Nanobody design against an integron gene cassette protein

The target is a bacterial integron gene cassette protein: MILITRSFSKELTSFDSNTRFELITLISKHDRWLSKNFILLKEDGSLLIYKGYLNGKRVRVVVAKTRKGTYVPLEIFKKESRGGYNIRDDYYSPWPIERMEREIAGDLYETWEVES

The starting nanobody, numbered sequentially along its chain, is: QVQLVESGGGLAKPGGSLRLSCVATGTISSSPTWGWYRQAPGKDRELVAEIRGDGSTNYADSVKGRFTISRDDAKNAVYLQMSDLKSEDTAVYYCNILEFVSRGRTVTIYIYWGQGTRVTVSS

The two are predicted to dock like this:
């Protein structure tokens, strides 16, 4: 199960269909793909926070995973768009988790289910 | 249930052309996104081209200017015209459909894959 917050959905609209499909495919393959294609940044309470790369590493994505296997994408951005310089791979900010929590509490999200 | 059947693969010489077809059976939405992907031996599957419900297209850099995606909604089909073929284009080519269906606050994402058609480019 994937929760798409309003803020993440808005960020996602600036990306092409290939990038969106790649993200959905990676999350849908969850345990196998996360271990191979995403790097664990930290454990934050009951959340596992991952970073990944899309579109030939030009796009970064940050995803939270709950213990029950719910995925919440936190951020998606072009690496070059962050202040005119590359953000290093070890970069992590707590603000996206706080934003996610506020939006979920405010019912500002959709549930995405993948059928195949 | 949707089924996708690719055809039109085969052997080509460098510089040659092939046209791939993919036909869907079953019920699909009025505005699906169709895609062509390929997988060479020992490599991951990669996007080649896509055509969205609004007719906009996207291509991998390696095929821009050489490949053209098109669709025929009346036939429930998508095509890939491949020109100026190179040995690097050798792969199994897969067609797919991606659909987003909203019901209340839930979006269901349907992903359908074909079984693939082989393209070999060699002198």
């Amino acid at each position: 199960m994937i929760l798409i917050t309003r803020s993440f959905s808005k960020e996602l609209t600036s990306f092409d269909s290939n990038t969106r499909f790649e993200l959905i495919t990676l999350i849908s393959k969850h345990d196998r793909w996360l271990s191979k294609n995403f790097i664990l940044l930290k454990e934050d309470g009951s959340l596992l926070i991952y970073k990944g790369y899309l579109n030939g590493k030009r796009v970064r994505v940050v995803v939270a995973k709950t213990r029950k296997g719910t995925y919440v994408p936190l951020e998606i951005f072009k690496k070059e768009s962050r202040g005119g310089y590359n953000i290093r791979d070890d970069y992590y900010s707590p603000w996206p988790i706080e934003r996610m929590e506020r939006e979920i509490a405010g019912d500002l999200y959709e549930t995405w289910e993948v059928e195949s | 249930q949707v089924q996708l059947v690719e055809s039109g693969g085969g052997l080509a010489k460098p510089g040659g052309s092939l046209r791939l077809s993919c036909v869907a059976t079953g019920t699909i939405s009025s505005s699906p996104t169709w895609g062509w992907y390929r997988q060479a031996p020992g490599k991951d599957r990669e996007l080649v081209a896509e055509i969205r419900g609004d007719g906009s297209t996207n291509y991998a850099d390696s095929v821009k200017g050489r490949f053209t995606i098109s669709r025929d909604d009346a036939k429930n089909a998508v095509y890939l015209q491949m020109s100026d073929l190179k040995s690097e284009d050798t792969a199994v080519y897969y067609c797919n459909i991606l659909e987003f269906v909203s019901r209340g606050r839930t979006v269901t994402i349907y992903i359908y894959w074909g079984q693939g058609t082989r393209v070999t480019v060699s002198s």

All structures and binding effects here are computed predictions, not measurements.

1. The first mutant makes two swaps in the nanobody's CDR3, R105W and I109K. The parent (the best design so far, here the starting one) cannot be placed reliably on the target, so neither old residue has known partners. The swaps are predicted to weaken binding. The mutant's placement is also uncertain, leaving no contacts to explain why.

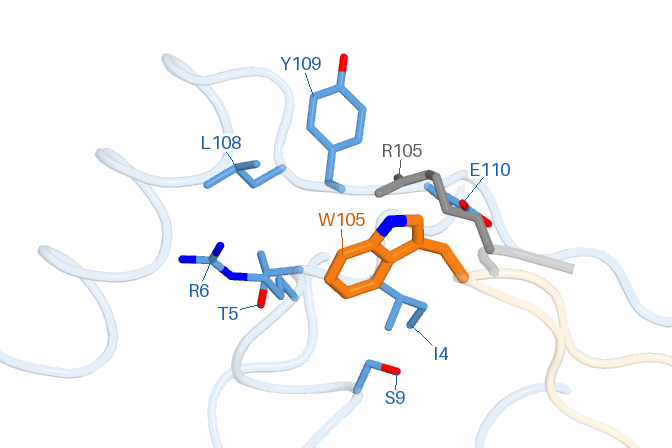
R105W near target Arg6, Tyr109 and Glu110, with the old binder laid onto the new pose, the old side chain gray, the new one orange and target residues blue. Dashes in these pictures mark polar contacts in a single prediction; the text goes by what most predictions agree on, which may be fewer bonds.

2. R52F removes a positive charge from CDR2, while I109S and I111V shorten hydrophobic side chains in CDR3, all at positions with no established contacts. The predicted effect on affinity is detrimental. Again no dependable binding mode emerges, and the swaps cannot be judged separately.

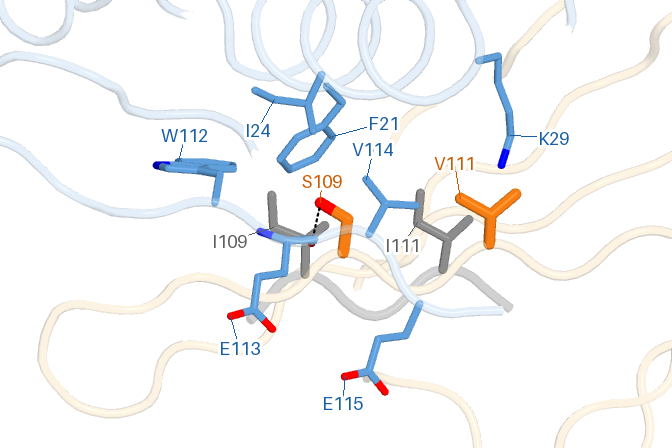
I109S and I111V, with target Phe21, Ile24 and Trp112 through Glu115.

3. V107P stiffens the CDR3 backbone and I111E adds a negative charge, replacing residues whose partners are unknown. Modelled engagement of the target wanes. Proline cannot donate a backbone hydrogen bond, but without a trustworthy complex there is no telling whether that matters here.

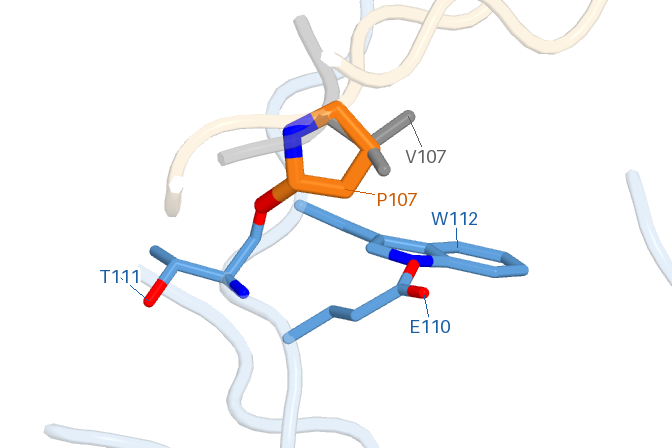
V107P beside target Glu110, Thr111 and Trp112.

4. S30I and P32V in CDR1 come with F100I in CDR3, and none of the old residues has a defined contact. Grafting them onto the parent leaves its predicted grip about the same. The nanobody's Ile30 and Val32 find no lasting partner, and its Ile100 only grazes target Ile24, so they seem to add little. The parent stays.

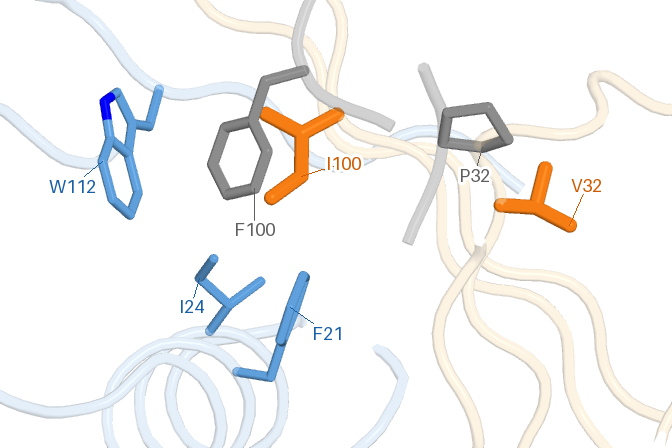
F100I and P32V, with target Phe21, Ile24 and Trp112.

5. This mutant combines R52Y in CDR2 with L98P and V107K in CDR3, where the parent offers no reliable contacts for comparison. Binding is expected to weaken. The model cannot settle on a position for the mutant, so the cause stays open.

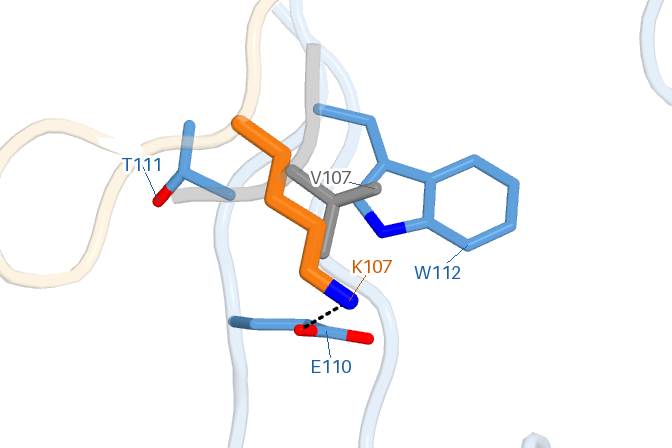
V107K next to target Glu110, Thr111 and Trp112.

6. F100W and V107Y put larger, aromatic side chains at two CDR3 positions with no known partners. The computed effect on affinity is unfavorable. The extra bulk brings no convincing interface with it.

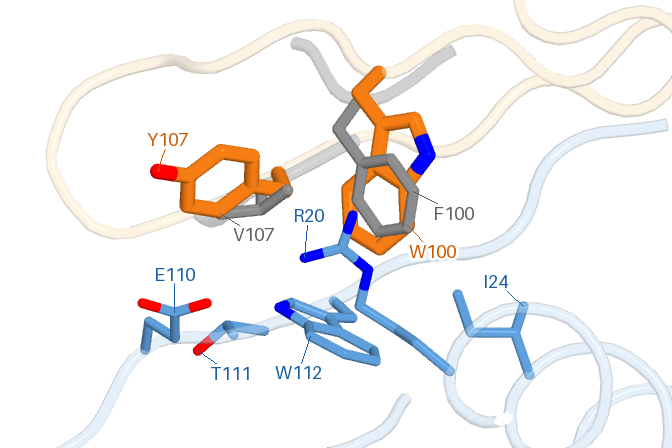
V107Y and F100W, with target Arg20, Ile24, Glu110, Thr111 and Trp112.

7. I109M trades a branched CDR3 side chain, so far without defined contacts, for a longer, unbranched one. Predicted engagement intensifies sharply, and this mutant becomes the parent. A well-defined complex appears, with the nanobody's Met109 nestled against Arg20, Phe21 and Ile24 of a target helix and Trp112 and Val114 of a target strand. Its backbone hydrogen-bonds to that of target Glu113 and Glu115, pairing CDR3 with the strand. Flexible methionine probably reaches into this largely hydrophobic patch between helix and strand in a way isoleucine cannot.

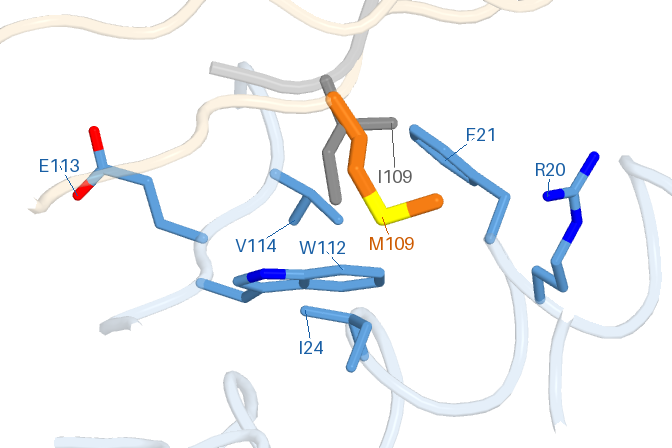
I109M among target Arg20, Phe21, Ile24, Trp112, Glu113 and Val114, with the old binder laid onto the new pose.

8. Next come N58K in CDR2 and Y110R in CDR3. In the parent, Asn58 brushes target Asp16 and Tyr110 lies against target Glu115. The pair improves the predicted grip and is carried forward. The new Arg110 keeps the contact with Glu115 and adds a salt bridge, while Lys58 hydrogen-bonds to the backbone of target Ser14, though it sits near the like charge of target Lys78. The nanobody's Arg52 also gains contact with target Thr13 and a hydrogen bond to the backbone of target Phe15. Matching the strand's negative charge is a plausible benefit, but neither swap is tested alone.

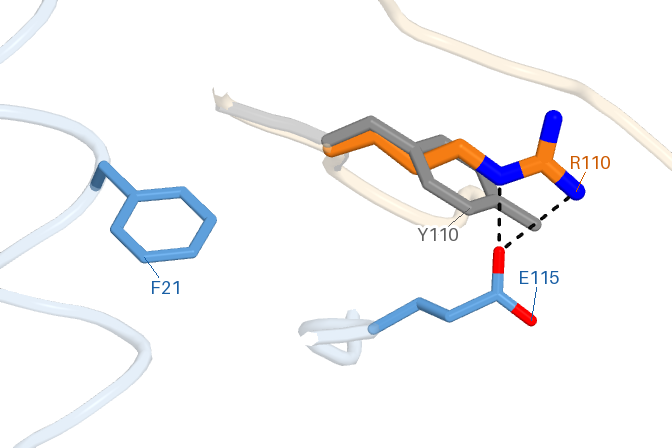
Y110R with target Phe21 and Glu115.

9. V107T and M109I both change CDR3. The parent's Val107 rests on target Glu110 and Trp112 and pairs its backbone with target Thr111 and Glu113, while its Met109 fills the patch between helix and strand. Binding is predicted to weaken greatly, and the defined complex is lost. Returning to the starting isoleucine is the likely cause, given mutant 7, although a polar threonine against the tryptophan may contribute.

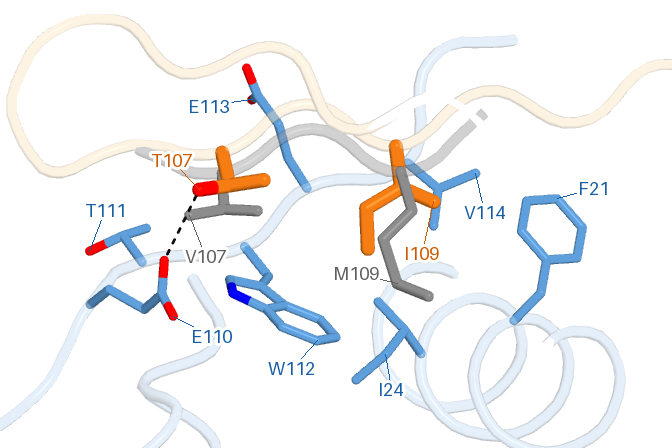
M109I and V107T, with target Phe21, Ile24 and Glu110 through Val114.

10. T108H replaces a CDR3 threonine that hydrogen-bonds to target Glu113 and touches both it and Glu115. The expected effect on affinity is detrimental. Histidine moves the hydrogen bond to Glu115 and lets go of Glu113. The compact threonine seems better sized to sit between the glutamates, and as a beta-branched residue it also suits a strand.

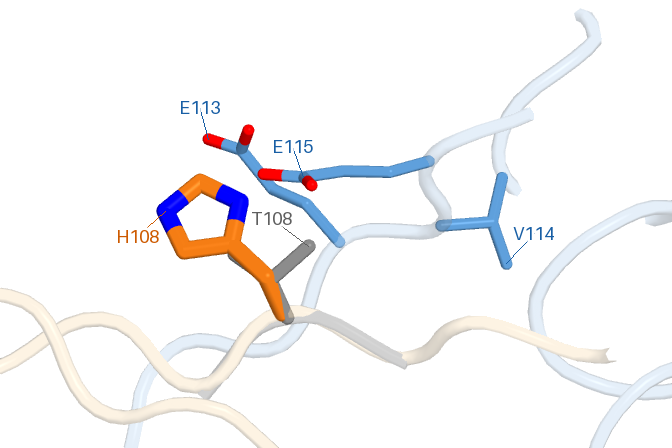
T108H beside target Glu113, Val114 and Glu115.

11. F100L removes a CDR3 aromatic ring that leans on target Trp112. Modelled engagement persists essentially unchanged, and the parent is retained. Leucine makes only glancing contact with the tryptophan, which suggests that the ring contributes little.

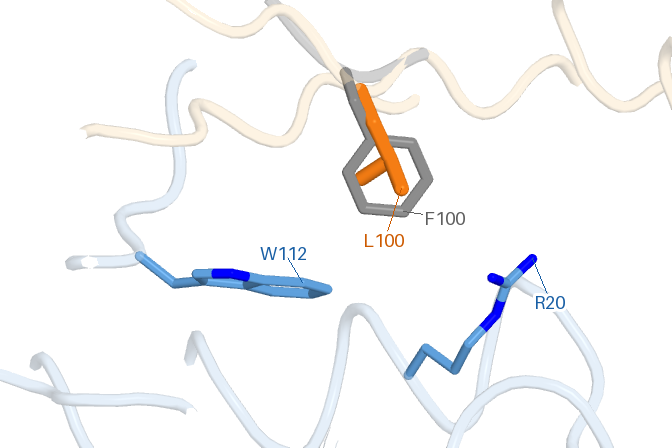
F100L near target Arg20 and Trp112.

12. L98R and T108S alter the CDR3 leucine that contacts target Ser17 and Phe21 and the threonine between target Glu113 and Glu115. Together they loosen the predicted grip severely, and the mutant has no reliable placement. A long, charged arginine may fit poorly against the helix, and serine lacks threonine's methyl group and strand preference. Either could be responsible.

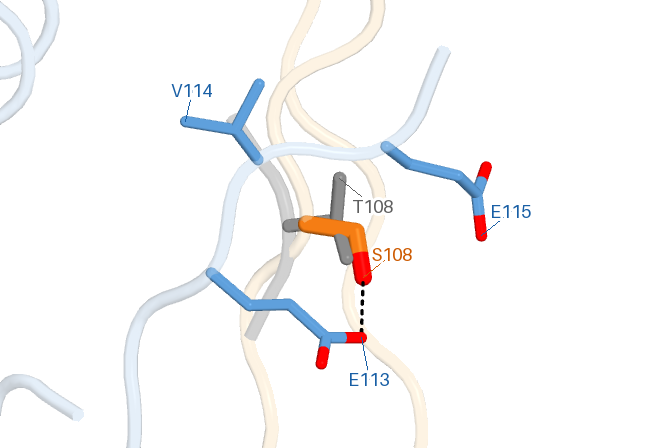
T108S with target Glu113, Val114 and Glu115.

13. This mutant combines R52G, F100L and I111L. In CDR2, the parent's Arg52 touches target Thr13 and hydrogen-bonds to the backbone of Thr13 and Phe15, but lies near the positive target Arg20. In CDR3, Phe100 meets target Trp112 and Ile111 meets target Phe21. The swaps are predicted to strengthen binding, making this the new parent.

Gly52 has no persistent contact, Leu100 skims Trp112, and Leu111 stays on Phe21. The nanobody's Lys58 shifts its hydrogen bond to the Thr13 backbone, rests against target Ser14 and leaves target Lys78 behind, while its Leu98 loses touch with Phe21. Relief of charge repulsion may explain the gain. F100L was neutral alone, which points toward R52G or I111L without separating them.

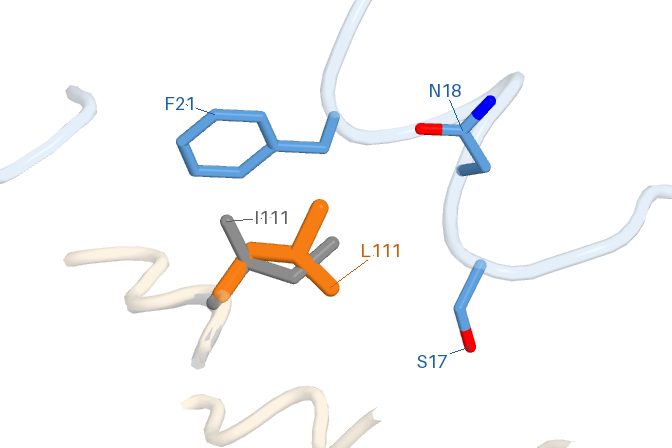
I111L alongside target Ser17, Asn18 and Phe21.

14. L98I moves the branch point of a CDR3 side chain that now touches only target Ser17. The predicted effect on affinity is strongly detrimental. Isoleucine keeps Ser17 and even reaches target Phe21, so the contacts do not explain the drop. Branching next to the backbone might disturb the base of the loop.

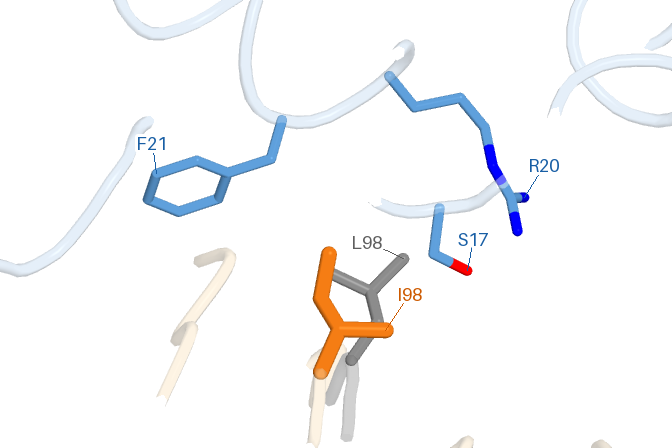
L98I with target Ser17, Arg20 and Phe21.

15. T106I and L111P change CDR3 residues that lie against target Glu113 and Phe21, respectively. Computed engagement falls steeply, and no credible complex remains. Proline could distort the backbone just past the paired stretch, and isoleucine puts a nonpolar group beside an acidic one, but their effects cannot be told apart.

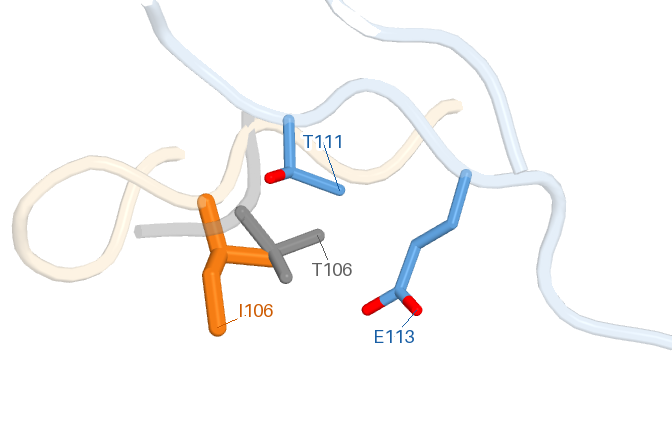
T106I near target Thr111 and Glu113.

16. E50Y, R105K and T108Q replace three polar residues. In CDR2, Glu50 touches target Asp16 and hydrogen-bonds to the side chain and backbone of target Ser17. In CDR3, Arg105 forms a salt bridge with target Asp107 and hydrogen-bonds to the backbone of target Tyr109 and Thr111, while Thr108 bonds to target Glu113. The trio greatly loosens the modelled grip, leaving the nanobody's position unresolved. Lysine keeps arginine's charge but not its hydrogen-bonding geometry, and the other swaps add bulk, so several polar contacts may fail at once.

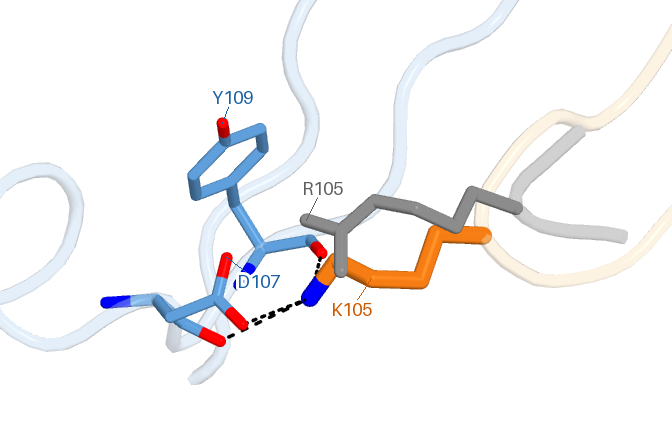
R105K with target Asp107 and Tyr109.

17. L98I returns, now with V107F. The parent's Leu98 touches target Ser17, and its Val107 sits on the target strand at Glu110 and Trp112. Binding is expected to weaken greatly. Both new residues keep those partners, and the backbone pairing survives, but the nanobody's framework Tyr37 slips off target Asp16 and its Met109 off target Val114. Since L98I alone gives a large drop, this says little about phenylalanine at 107.

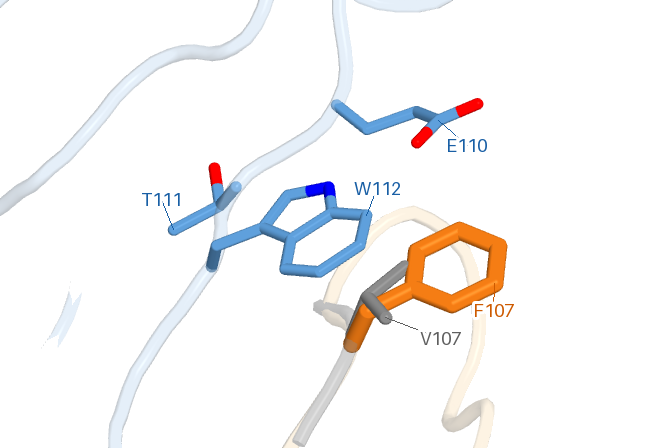
V107F against target Glu110, Thr111 and Trp112.

18. L98F and L100I replace the CDR3 leucines that touch target Ser17 and skim target Trp112, respectively. The predicted effect on affinity is negative. Phe98 reaches both Ser17 and target Phe21, Ile100 has no stable partner, and the nanobody's Asp44 picks up target Gly56. Its Met109 again loses target Val114, hinting that the swaps nudge this anchor out of place.

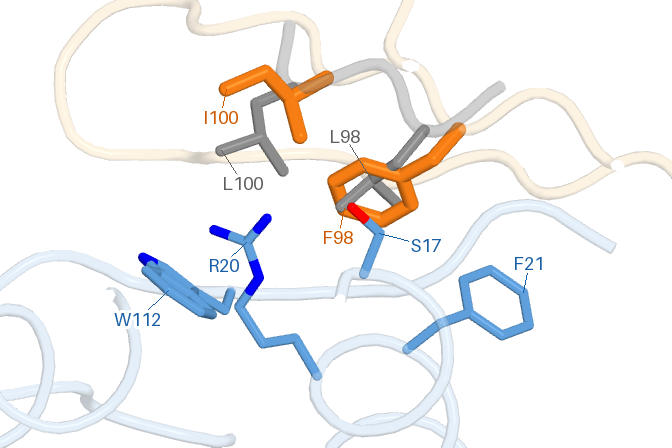
L98F and L100I, with target Ser17, Arg20, Phe21 and Trp112.

The best design overall is mutant 13, which carries R52G, N58K, F100L, I109M, Y110R and I111L. It has a confidently modelled interface and is predicted to bind far better than the starting nanobody.

Its sequence is: QVQLVESGGGLAKPGGSLRLSCVATGTISSSPTWGWYRQAPGKDRELVAEIGGDGSTKYADSVKGRFTISRDDAKNAVYLQMSDLKSEDTAVYYCNILELVSRGRTVTMRLYWGQGTRVTVSS

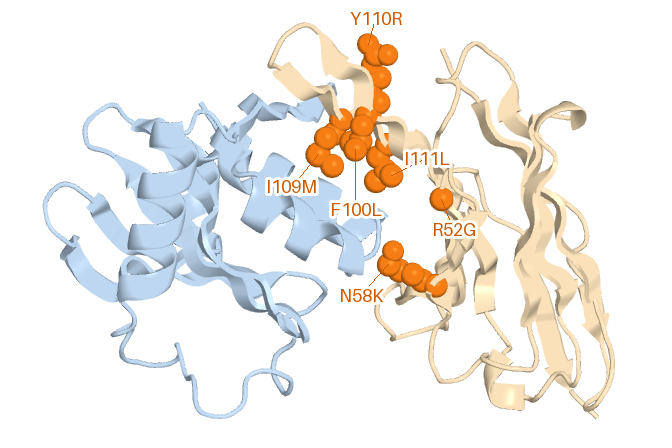
The final complex, with the target pale blue, the binder pale orange and side chains that differ from the start as orange spheres.

So what does this target want? The predictions favor a CDR3 that pairs its backbone with the target strand from Thr111 to Glu115, through nanobody positions 105, 107 and 109. The clearest preference is methionine at 109, a flexible hydrophobic anchor between helix and strand. The nanobody's Val107 and Leu111 flank it, covering target Trp112 and Phe21. The target's acidic side chains are met by nanobody Arg105 at Asp107, a compact Thr108 at Glu113, and Arg110 at Glu115.

Around target residues 13 to 18, the favored design is mostly polar. The nanobody's Tyr37 hydrogen-bonds to Asp16 and Asn18, its Glu50 to Ser17 and its Lys58 to the Thr13 backbone, with its framework Leu47 and Trp113 adding packing. Nanobody position 98 does best as leucine, position 100 accepts leucine or phenylalanine, and position 52 can do without a side chain.

The predictions argue most directly against isoleucine at nanobody positions 98 or 109 and histidine at 108. Prolines in CDR3, other replacements at 98 and changes to Glu50 or Arg105 also call for caution, though they fare poorly only in combination with other swaps.